# Side-chain substitutions in a minibinder against a DUF5071 protein

The target is a DUF5071 domain-containing protein from Bacteroidota, possibly a single domain of it: MNLQDLVPKEKGDDQNIRKLKKLSFEEIQPIIPNLLMWLQDINWPIATDVADVLEPFSDKLTPYLMEIFKTKDGMWKYWILTIYGRETRDEIFLKEITRIATIPTRDEVECEVDLEAQAILNGDYK

The starting design is a minibinder of 84 residues: MERRKLTPEQAQLVKDLHGLASDLVDKYKPEDPFSPEDRETKYDIFVALRKLVREGKREEINGEVNKIFEKHGLDVKVKEKLLQ

Backbone model:
Amino acid sequence: MNLQDLVPKEKGDDQNIRKLKKLSFEEIQPIIPNLLMWLQDINWPIATDVADVLEPFSDKLTPYLMEIFKTKDGMWKYWILTIYGRETRDEIFLKEITRIATIPTRDEVECEVDLEAQAILNGDYK
Amino acid sequence: MERRKLTPEQAQLVKDLHGLASDLVDKYKPEDPFSPEDRETKYDIFVALRKLVREGKREEINGEVNKIFEKHGLDVKVKEKLLQ
């Protein structure tokens, strides 16, 4: 089976979620970027399912998350911080959170990603 | 100038405004969730909602949302109350 066929194809497409949850990190790794795209909008029906699929691998997602912070998609960045940033202990991720809190880009200011980063560093979610 | 730290209520409002912008685009621009045009429309709506709410101008939300949809090529007339 082509691994890409397991990626949701529309906002409510949960037909492969059970198969995705059975994959090891090594098996799911090539489609992690495509799965993370479904977290661009947490209100999409599929978004919670995708977050659940990726939850066991949260500590291993940092390289993929850093690519998101290189975009201009402040809304995506905002959701990624709320999902993965509040409890992270990963030093690379914490360094990026610090950058957002102190030298935010325009999309990060306008979508309040900078304030979310500041709240994380201030310990507001502990 | 430093931005003011948000209260829990203000933080929840920001999250709700992100969700509302998403819901509006999903309702009126179906079919391509990852299009740059859809993402830009969501961005514009969120920024406008945040500004109008902070300025106490909730009654202007529908008109501004409709203008943003028109900017992005849609003739949309949102009439329902979008925020309490």

The site on the target combines a hydrophobic patch (Met37, Trp38, Trp44), a second group of nonpolar side chains (Met75, Tyr78, Trp79, Cys111) and several acids, including Asp41, Asp73, Glu110 and Glu112. The binder meets it with its first two helices and the loop between them. All structures here are predicted, and every binding outcome is computed from them, not measured. Each mutant is made from the best design so far and compared with it.

## Tyrosine in place of Arg39

Tyrosine in place of Arg39, in the binder's second helix, leaves computed binding about level. Arginine forms a salt bridge with target Asp73 and lies against Gln40, hydrogen bonding to its backbone. Tyrosine instead rests on Asp73 and Met75 and bonds to the Gly74 backbone, apparently an even exchange. Arginine stays.

Binder Arg54 also gains a salt bridge to target Glu112, and binder Phe46 leaves Met75.

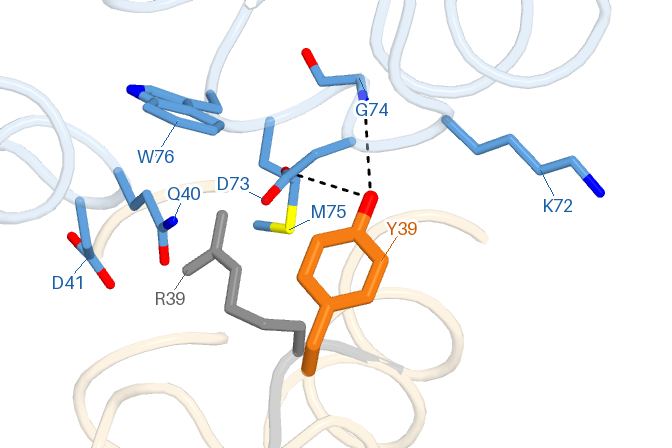
Tyrosine (orange) in place of Arg39 (gray), with target residues including Gln40, Asp73, Gly74 and Met75 in blue. In every panel, a dashed line is a polar contact in that particular model; the text counts only contacts that most of the models share.

## Asparagine in place of Ala11

Asparagine in place of Ala11, in the first helix, is predicted to be harmless. Alanine only grazes target Tyr78, and asparagine only grazes Tyr78 and Tyr125. The new amide finds no hydrogen-bond partner on the target and is not kept.

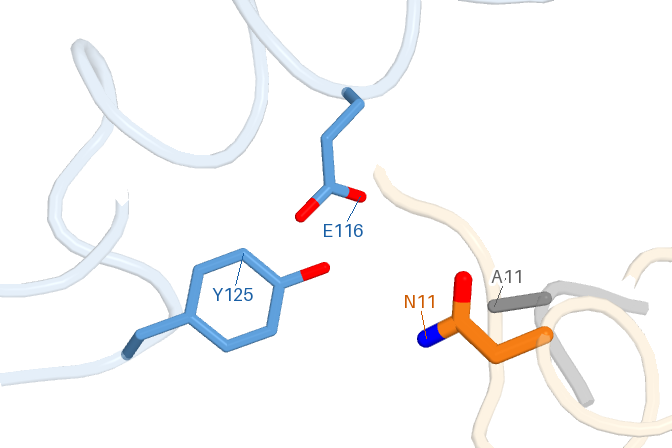
Asparagine in place of Ala11, with target Glu116 and Tyr125.

## Tyrosine in place of Phe34

With tyrosine in place of Phe34, in the loop between the helices, computed binding goes down sharply. Phenylalanine nestles among target Met37, Trp38, Gln40 and Trp44. Tyrosine retains only Met37 of these and turns to target Asn34, hydrogen bonding to its backbone. The added hydroxyl probably keeps the ring from seating against the tryptophans.

The Arg54 salt bridge appears here too. It recurs in mutants with differing outcomes, so it says little about any one of them.

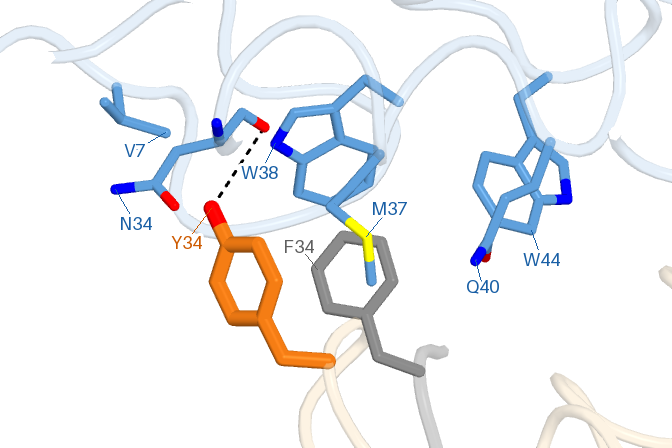
Tyrosine in place of Phe34, with target Asn34, Met37, Trp38, Gln40 and Trp44.

## Tyrosine in place of Pro33

Tyrosine in place of the neighbouring Pro33 gives a poorer predicted binder. Proline's compact ring fits against target Lys11, Trp38 and Trp44, whereas tyrosine loses all three and touches Glu10. The substitution also removes proline's restraint on the backbone, which may be what shapes this loop for the site.

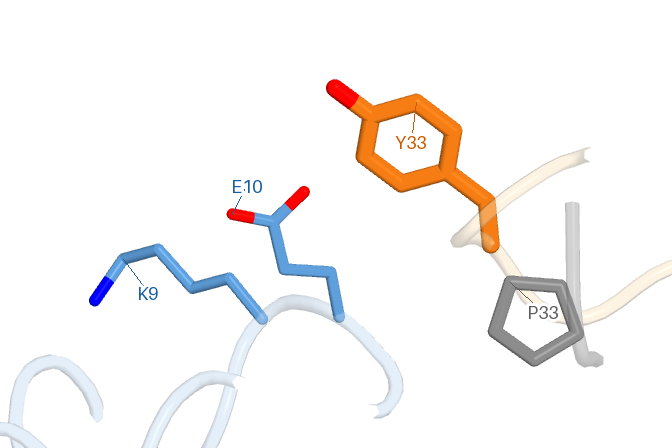
Tyrosine in place of Pro33, with the old binder laid onto the new pose beside target Lys9 and Glu10.

## Tryptophan in place of Arg3

The mutant with tryptophan in place of Arg3, near the binder's N terminus, ranks about the same. Arginine has no persistent partner on the target, while the indole lies against Ala101, Thr102, Gln118 and Leu121. Extra contact from a possibly mobile tail seems to count for little, and arginine is retained.

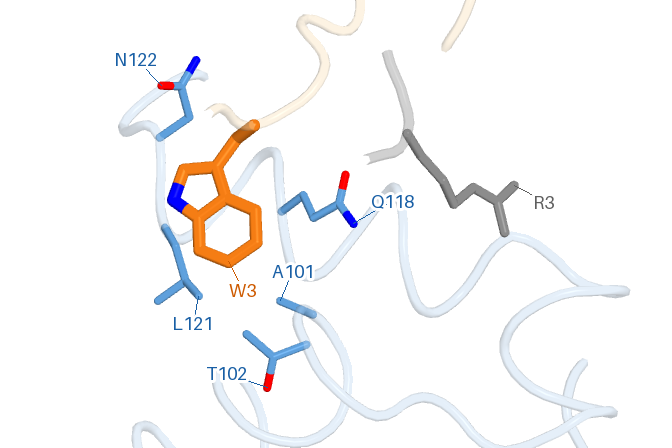
Tryptophan in place of Arg3, with the old binder laid onto the new pose near target Ala101, Thr102, Gln118 and Leu121.

## Phenylalanine in place of Tyr43

Phenylalanine in place of Tyr43, in the second helix, makes no real difference to the score. Both rings sit against target Asp107, Glu110 and Cys111, but only tyrosine can hydrogen bond to Glu110. That bond therefore appears dispensable. The starting design remains the best design so far.

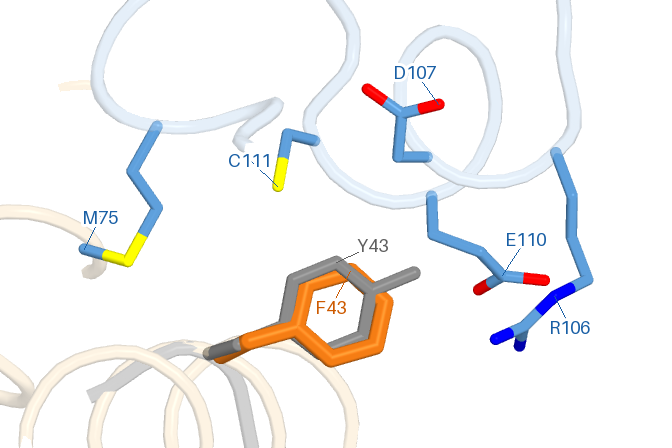
Phenylalanine in place of Tyr43, with target Asp107, Glu110 and Cys111.

## Aspartate in place of Phe34

Aspartate in place of Phe34 is predicted to be very harmful. The mutant cannot be placed on the target with confidence, so no new contacts can be described. A short, charged side chain would be a poor substitute for the ring that covers target Met37, Trp38 and Trp44, since burying a carboxylate costs it its water.

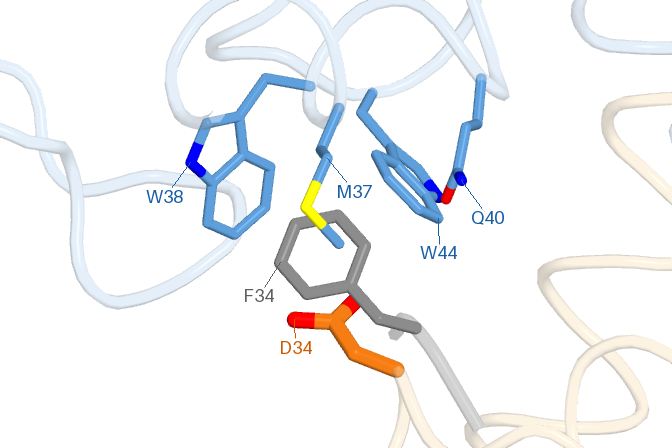
Aspartate in place of Phe34, with target Met37, Trp38, Gln40 and Trp44.

## Alanine in place of Val14

Computed binding holds steady with alanine in place of Val14, in the first helix. Valine leans on target Tyr78, and the smaller alanine just brushes Tyr78 and Glu112. The lost packing seems to contribute little, but with nothing gained, valine stays.

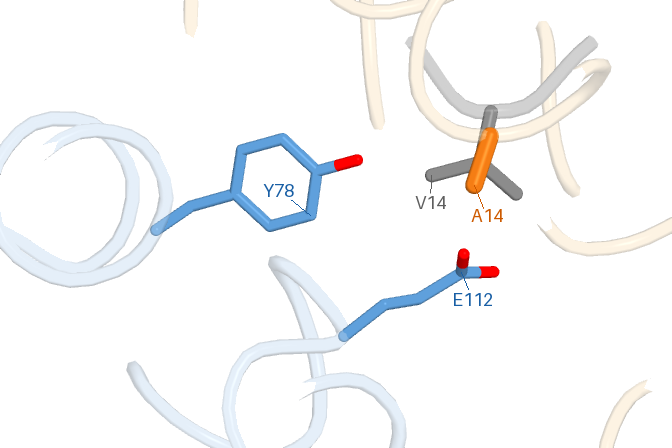
Alanine in place of Val14, with target Tyr78 and Glu112.

## Glutamine in place of Arg39

The mutant with glutamine in place of Arg39 is inferior by the score. Glutamine hydrogen bonds to target Gln40 but gives up arginine's packing there and its salt bridge with Asp73. Lost charge is unlikely to be the whole reason, because uncharged tyrosine is tolerated. The position may need a larger side chain to fill the space beside Asp73.

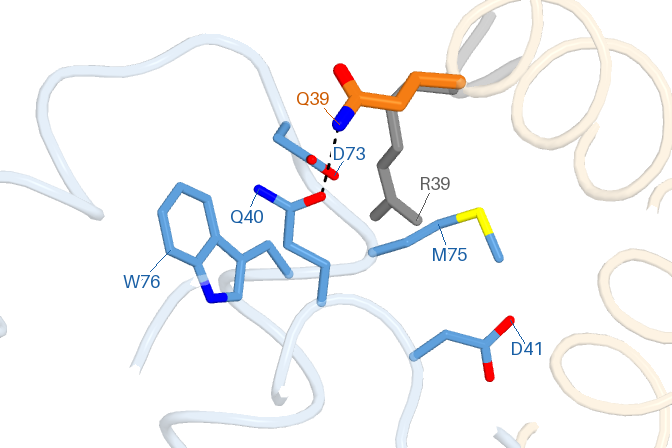
Glutamine in place of Arg39, with target Gln40, Asp41, Asp73 and Met75.

## Glutamine in place of Arg4

Glutamine in place of Arg4, in the N-terminal tail, is predicted to be neutral. Either side chain makes only glancing contact with target Leu115, so the charge probably matters little. Binder Val47 picks up contact with Glu110 without evident benefit, and the substitution is dropped.

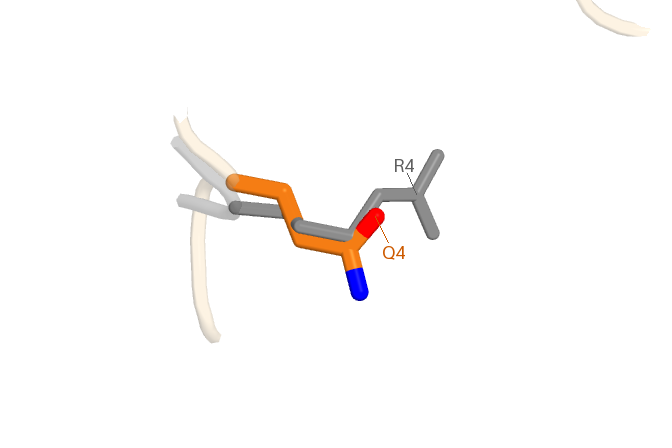
Glutamine in place of Arg4, with no target residue close enough to be drawn.

## Valine in place of Phe34

Valine in place of Phe34 makes a far poorer predicted binder, again without a reliable placement on the target. Valine is nonpolar but too short, presumably, to span target Met37, Trp38, Gln40 and Trp44 as the ring does. Taken with tyrosine and aspartate, this suggests that the patch selects for size and shape as well as hydrophobicity.

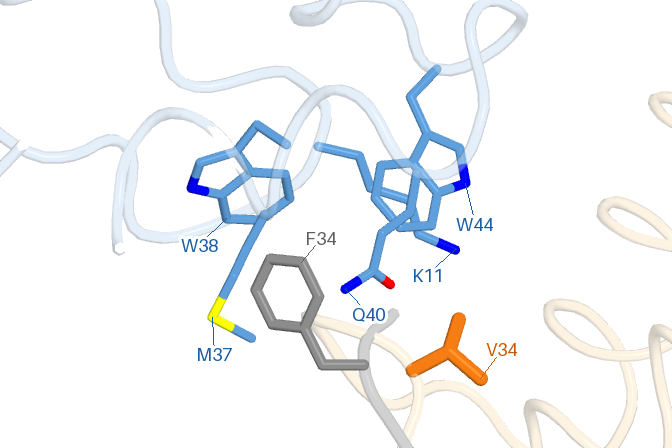
Valine in place of Phe34, with target Met37, Trp38, Gln40 and Trp44.

## Isoleucine in place of Tyr43

With isoleucine in place of Tyr43, computed binding goes up substantially. Tyrosine's contacts with target Asp107 and Glu110 disappear, and isoleucine settles against Met75 and Cys111. Elsewhere, binder Ser22 comes to rest on Asp41 and Val47 on Glu110, while Phe46 leaves Met75.

Removing the hydroxyl alone, with phenylalanine, has no effect, so the gain probably comes from shape. A compact, branched side chain may suit the two sulfur-containing residues better than a flat ring and let the helix sit closer. This mutant becomes the best design so far.

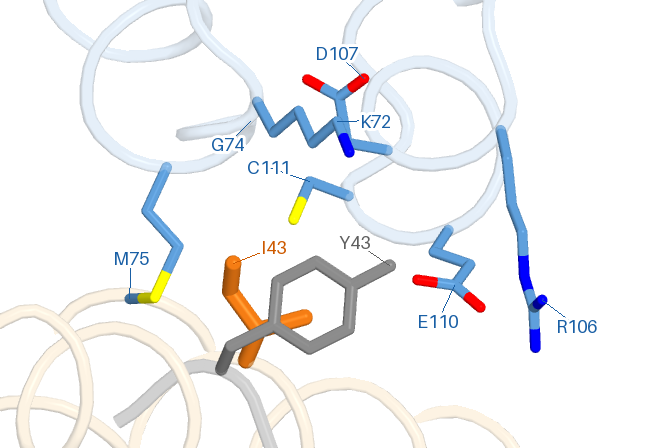
Isoleucine in place of Tyr43, with target Met75, Asp107, Glu110 and Cys111.

## Glutamate in place of Arg50

Glutamate in place of Arg50, further along the second helix, ranks level with the Ile43 design. Arginine lies against target Glu112 and forms a salt bridge with it. Glutamate keeps the packing but brings two negative charges together. Water may screen this pair, which would explain the indifference to charge. Arginine is kept.

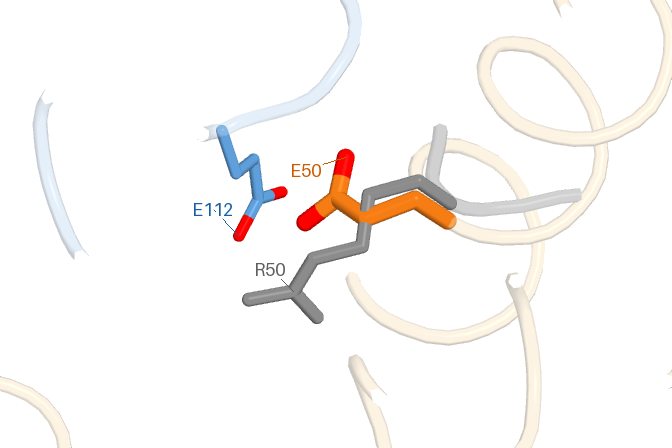
Glutamate in place of Arg50, with target Glu112.

## Valine in place of Pro33

The mutant with valine in place of Pro33 ranks far worse. Valine touches the same target residues as proline, namely Lys11, Trp38 and Trp44, so the contacts do not explain the drop. As with tyrosine, a plausible cause is the loss of the ring that constrains the backbone and may help position binder Phe34.

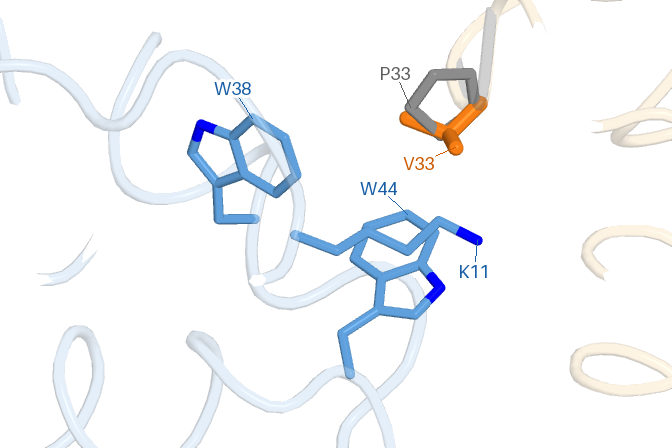
Valine in place of Pro33, with target Lys11, Trp38 and Trp44.

## Glutamine in place of Arg39, alongside Ile43

Glutamine in place of Arg39, now in the Ile43 design, is predicted to be strongly harmful. It hydrogen bonds to target Gln40 and this time touches Asp73, but arginine's salt bridge and its packing on Gln40 are gone. Binder Lys5 also loses a salt bridge to Asp124, while Arg50 gains a hydrogen bond to the Glu110 backbone. Merely reaching Asp73 seems insufficient without the bulk of arginine or tyrosine.

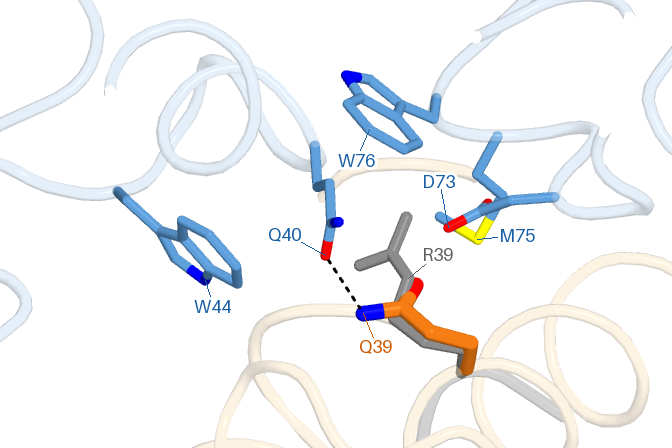
Glutamine in place of Arg39 in the Ile43 design, with target Gln40, Asp73 and Met75.

## Glutamate in place of Lys42

The mutant with glutamate in place of Lys42, in the second helix, is superior by the score. Lysine pairs with target Asp41 in the starting design, but in the Ile43 design it only rests on Met75. Glutamate keeps that contact and puts a like charge near Asp41, so the local chemistry does not account for the gain.

The benefit may come from a shift elsewhere. Binder Leu6 now meets target Glu116, and Lys15 meets target Asn43, adding a backbone hydrogen bond. Binder His18 lets go of Cys111, and Ser22 loses its hydrogen bond to Asp41. With Glu42 and Ile43, this is now the best design so far.

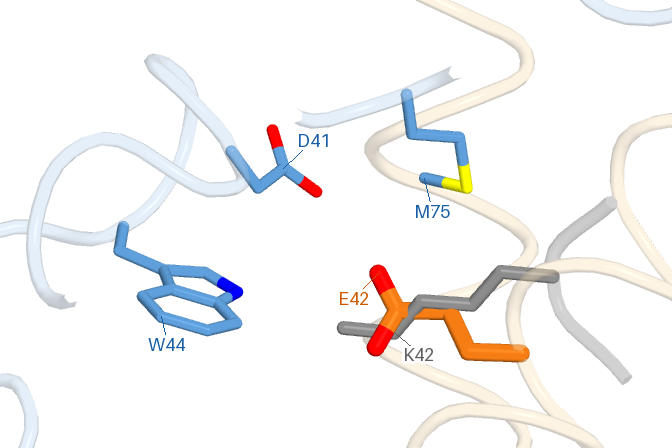
Glutamate in place of Lys42, with target Asp41, Trp44 and Met75.

## Arginine in place of Val47

Computed binding goes down with arginine in place of Val47, in the second helix. Arginine preserves valine's packing against target Glu110 and adds a salt bridge to it. However, binder Glu42 and Ile43 both lose contact with Met75, while His18 gains Asp41. The new ion pair may come at the price of more valuable nonpolar packing, and valine stays.

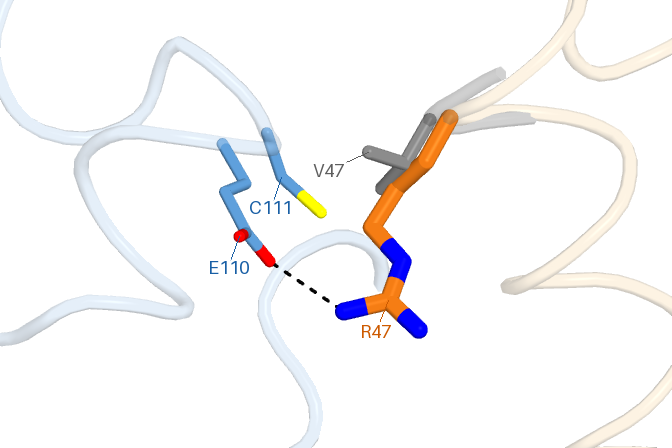
Arginine in place of Val47, with target Glu110 and Cys111.

## Isoleucine in place of Val65

Isoleucine in place of Val65, in the third helix, ranks worse. Neither residue makes lasting contact with the target, so any effect is presumably indirect, perhaps through the packing of the binder's own helices. In the tail, binder Arg3 loses a salt bridge to Asp114 and Arg4 gains one to Glu112, an exchange that offers no clear explanation.

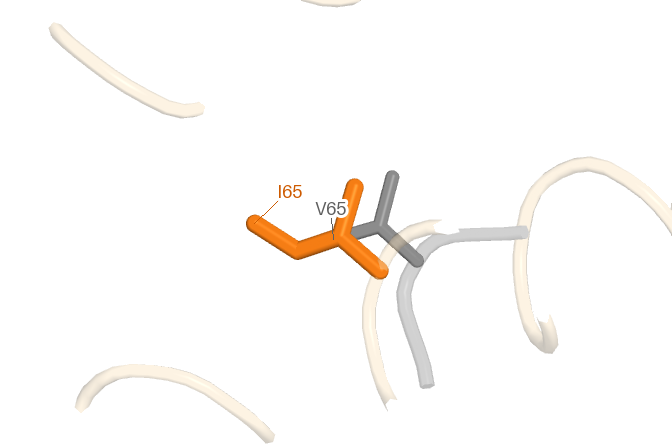
Isoleucine in place of Val65, with no target residue close enough to be drawn.

## The final design

The best design overall carries glutamate in place of Lys42 and isoleucine in place of Tyr43: MERRKLTPEQAQLVKDLHGLASDLVDKYKPEDPFSPEDRETEIDIFVALRKLVREGKREEINGEVNKIFEKHGLDVKVKEKLLQ

It is a far better predicted binder than the starting design, and its interface is modelled with confidence.

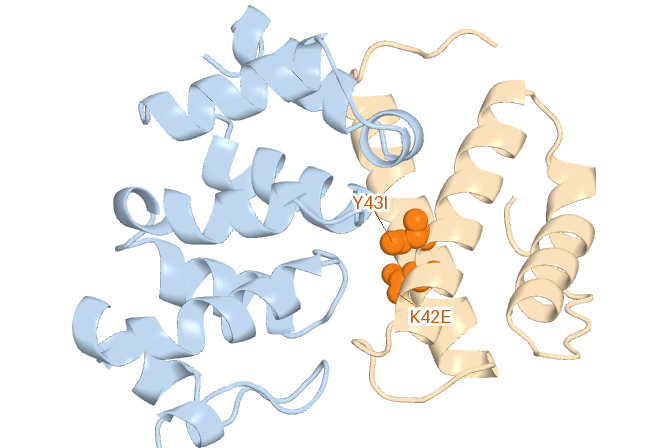
The final complex, with the target in pale blue, the binder in pale orange and the Glu42 and Ile43 side chains as orange spheres.

## What this target wants from a binder

The predictions favor a loop that presents Pro33 and Phe34 to target Trp38 and Trp44. Every replacement tried at these positions lowers computed binding, whether larger, smaller or charged.

In the second helix, they favor a large side chain at binder position 39, arginine or tyrosine over glutamine, beside target Asp73. At position 43 they favor branched, aliphatic isoleucine over an aromatic ring, packed against target Met75. Glutamate is preferred to lysine at position 42 alongside Ile43, for reasons that remain uncertain. Binder Lys15, His18, Ser22, Asp26 and Phe46 also line the modelled interface, but their importance is untested.

The single substitutions tried at binder positions 3, 4, 11, 14 and 50 matter little, whereas valine is favored at 47 and 65. Salt bridges to this acidic surface are an unreliable guide, since one is reversed without predicted cost and another accompanies a loss. The changes to avoid are those that disturb the loop, shrink residue 39 or draw the second helix away from target Met75.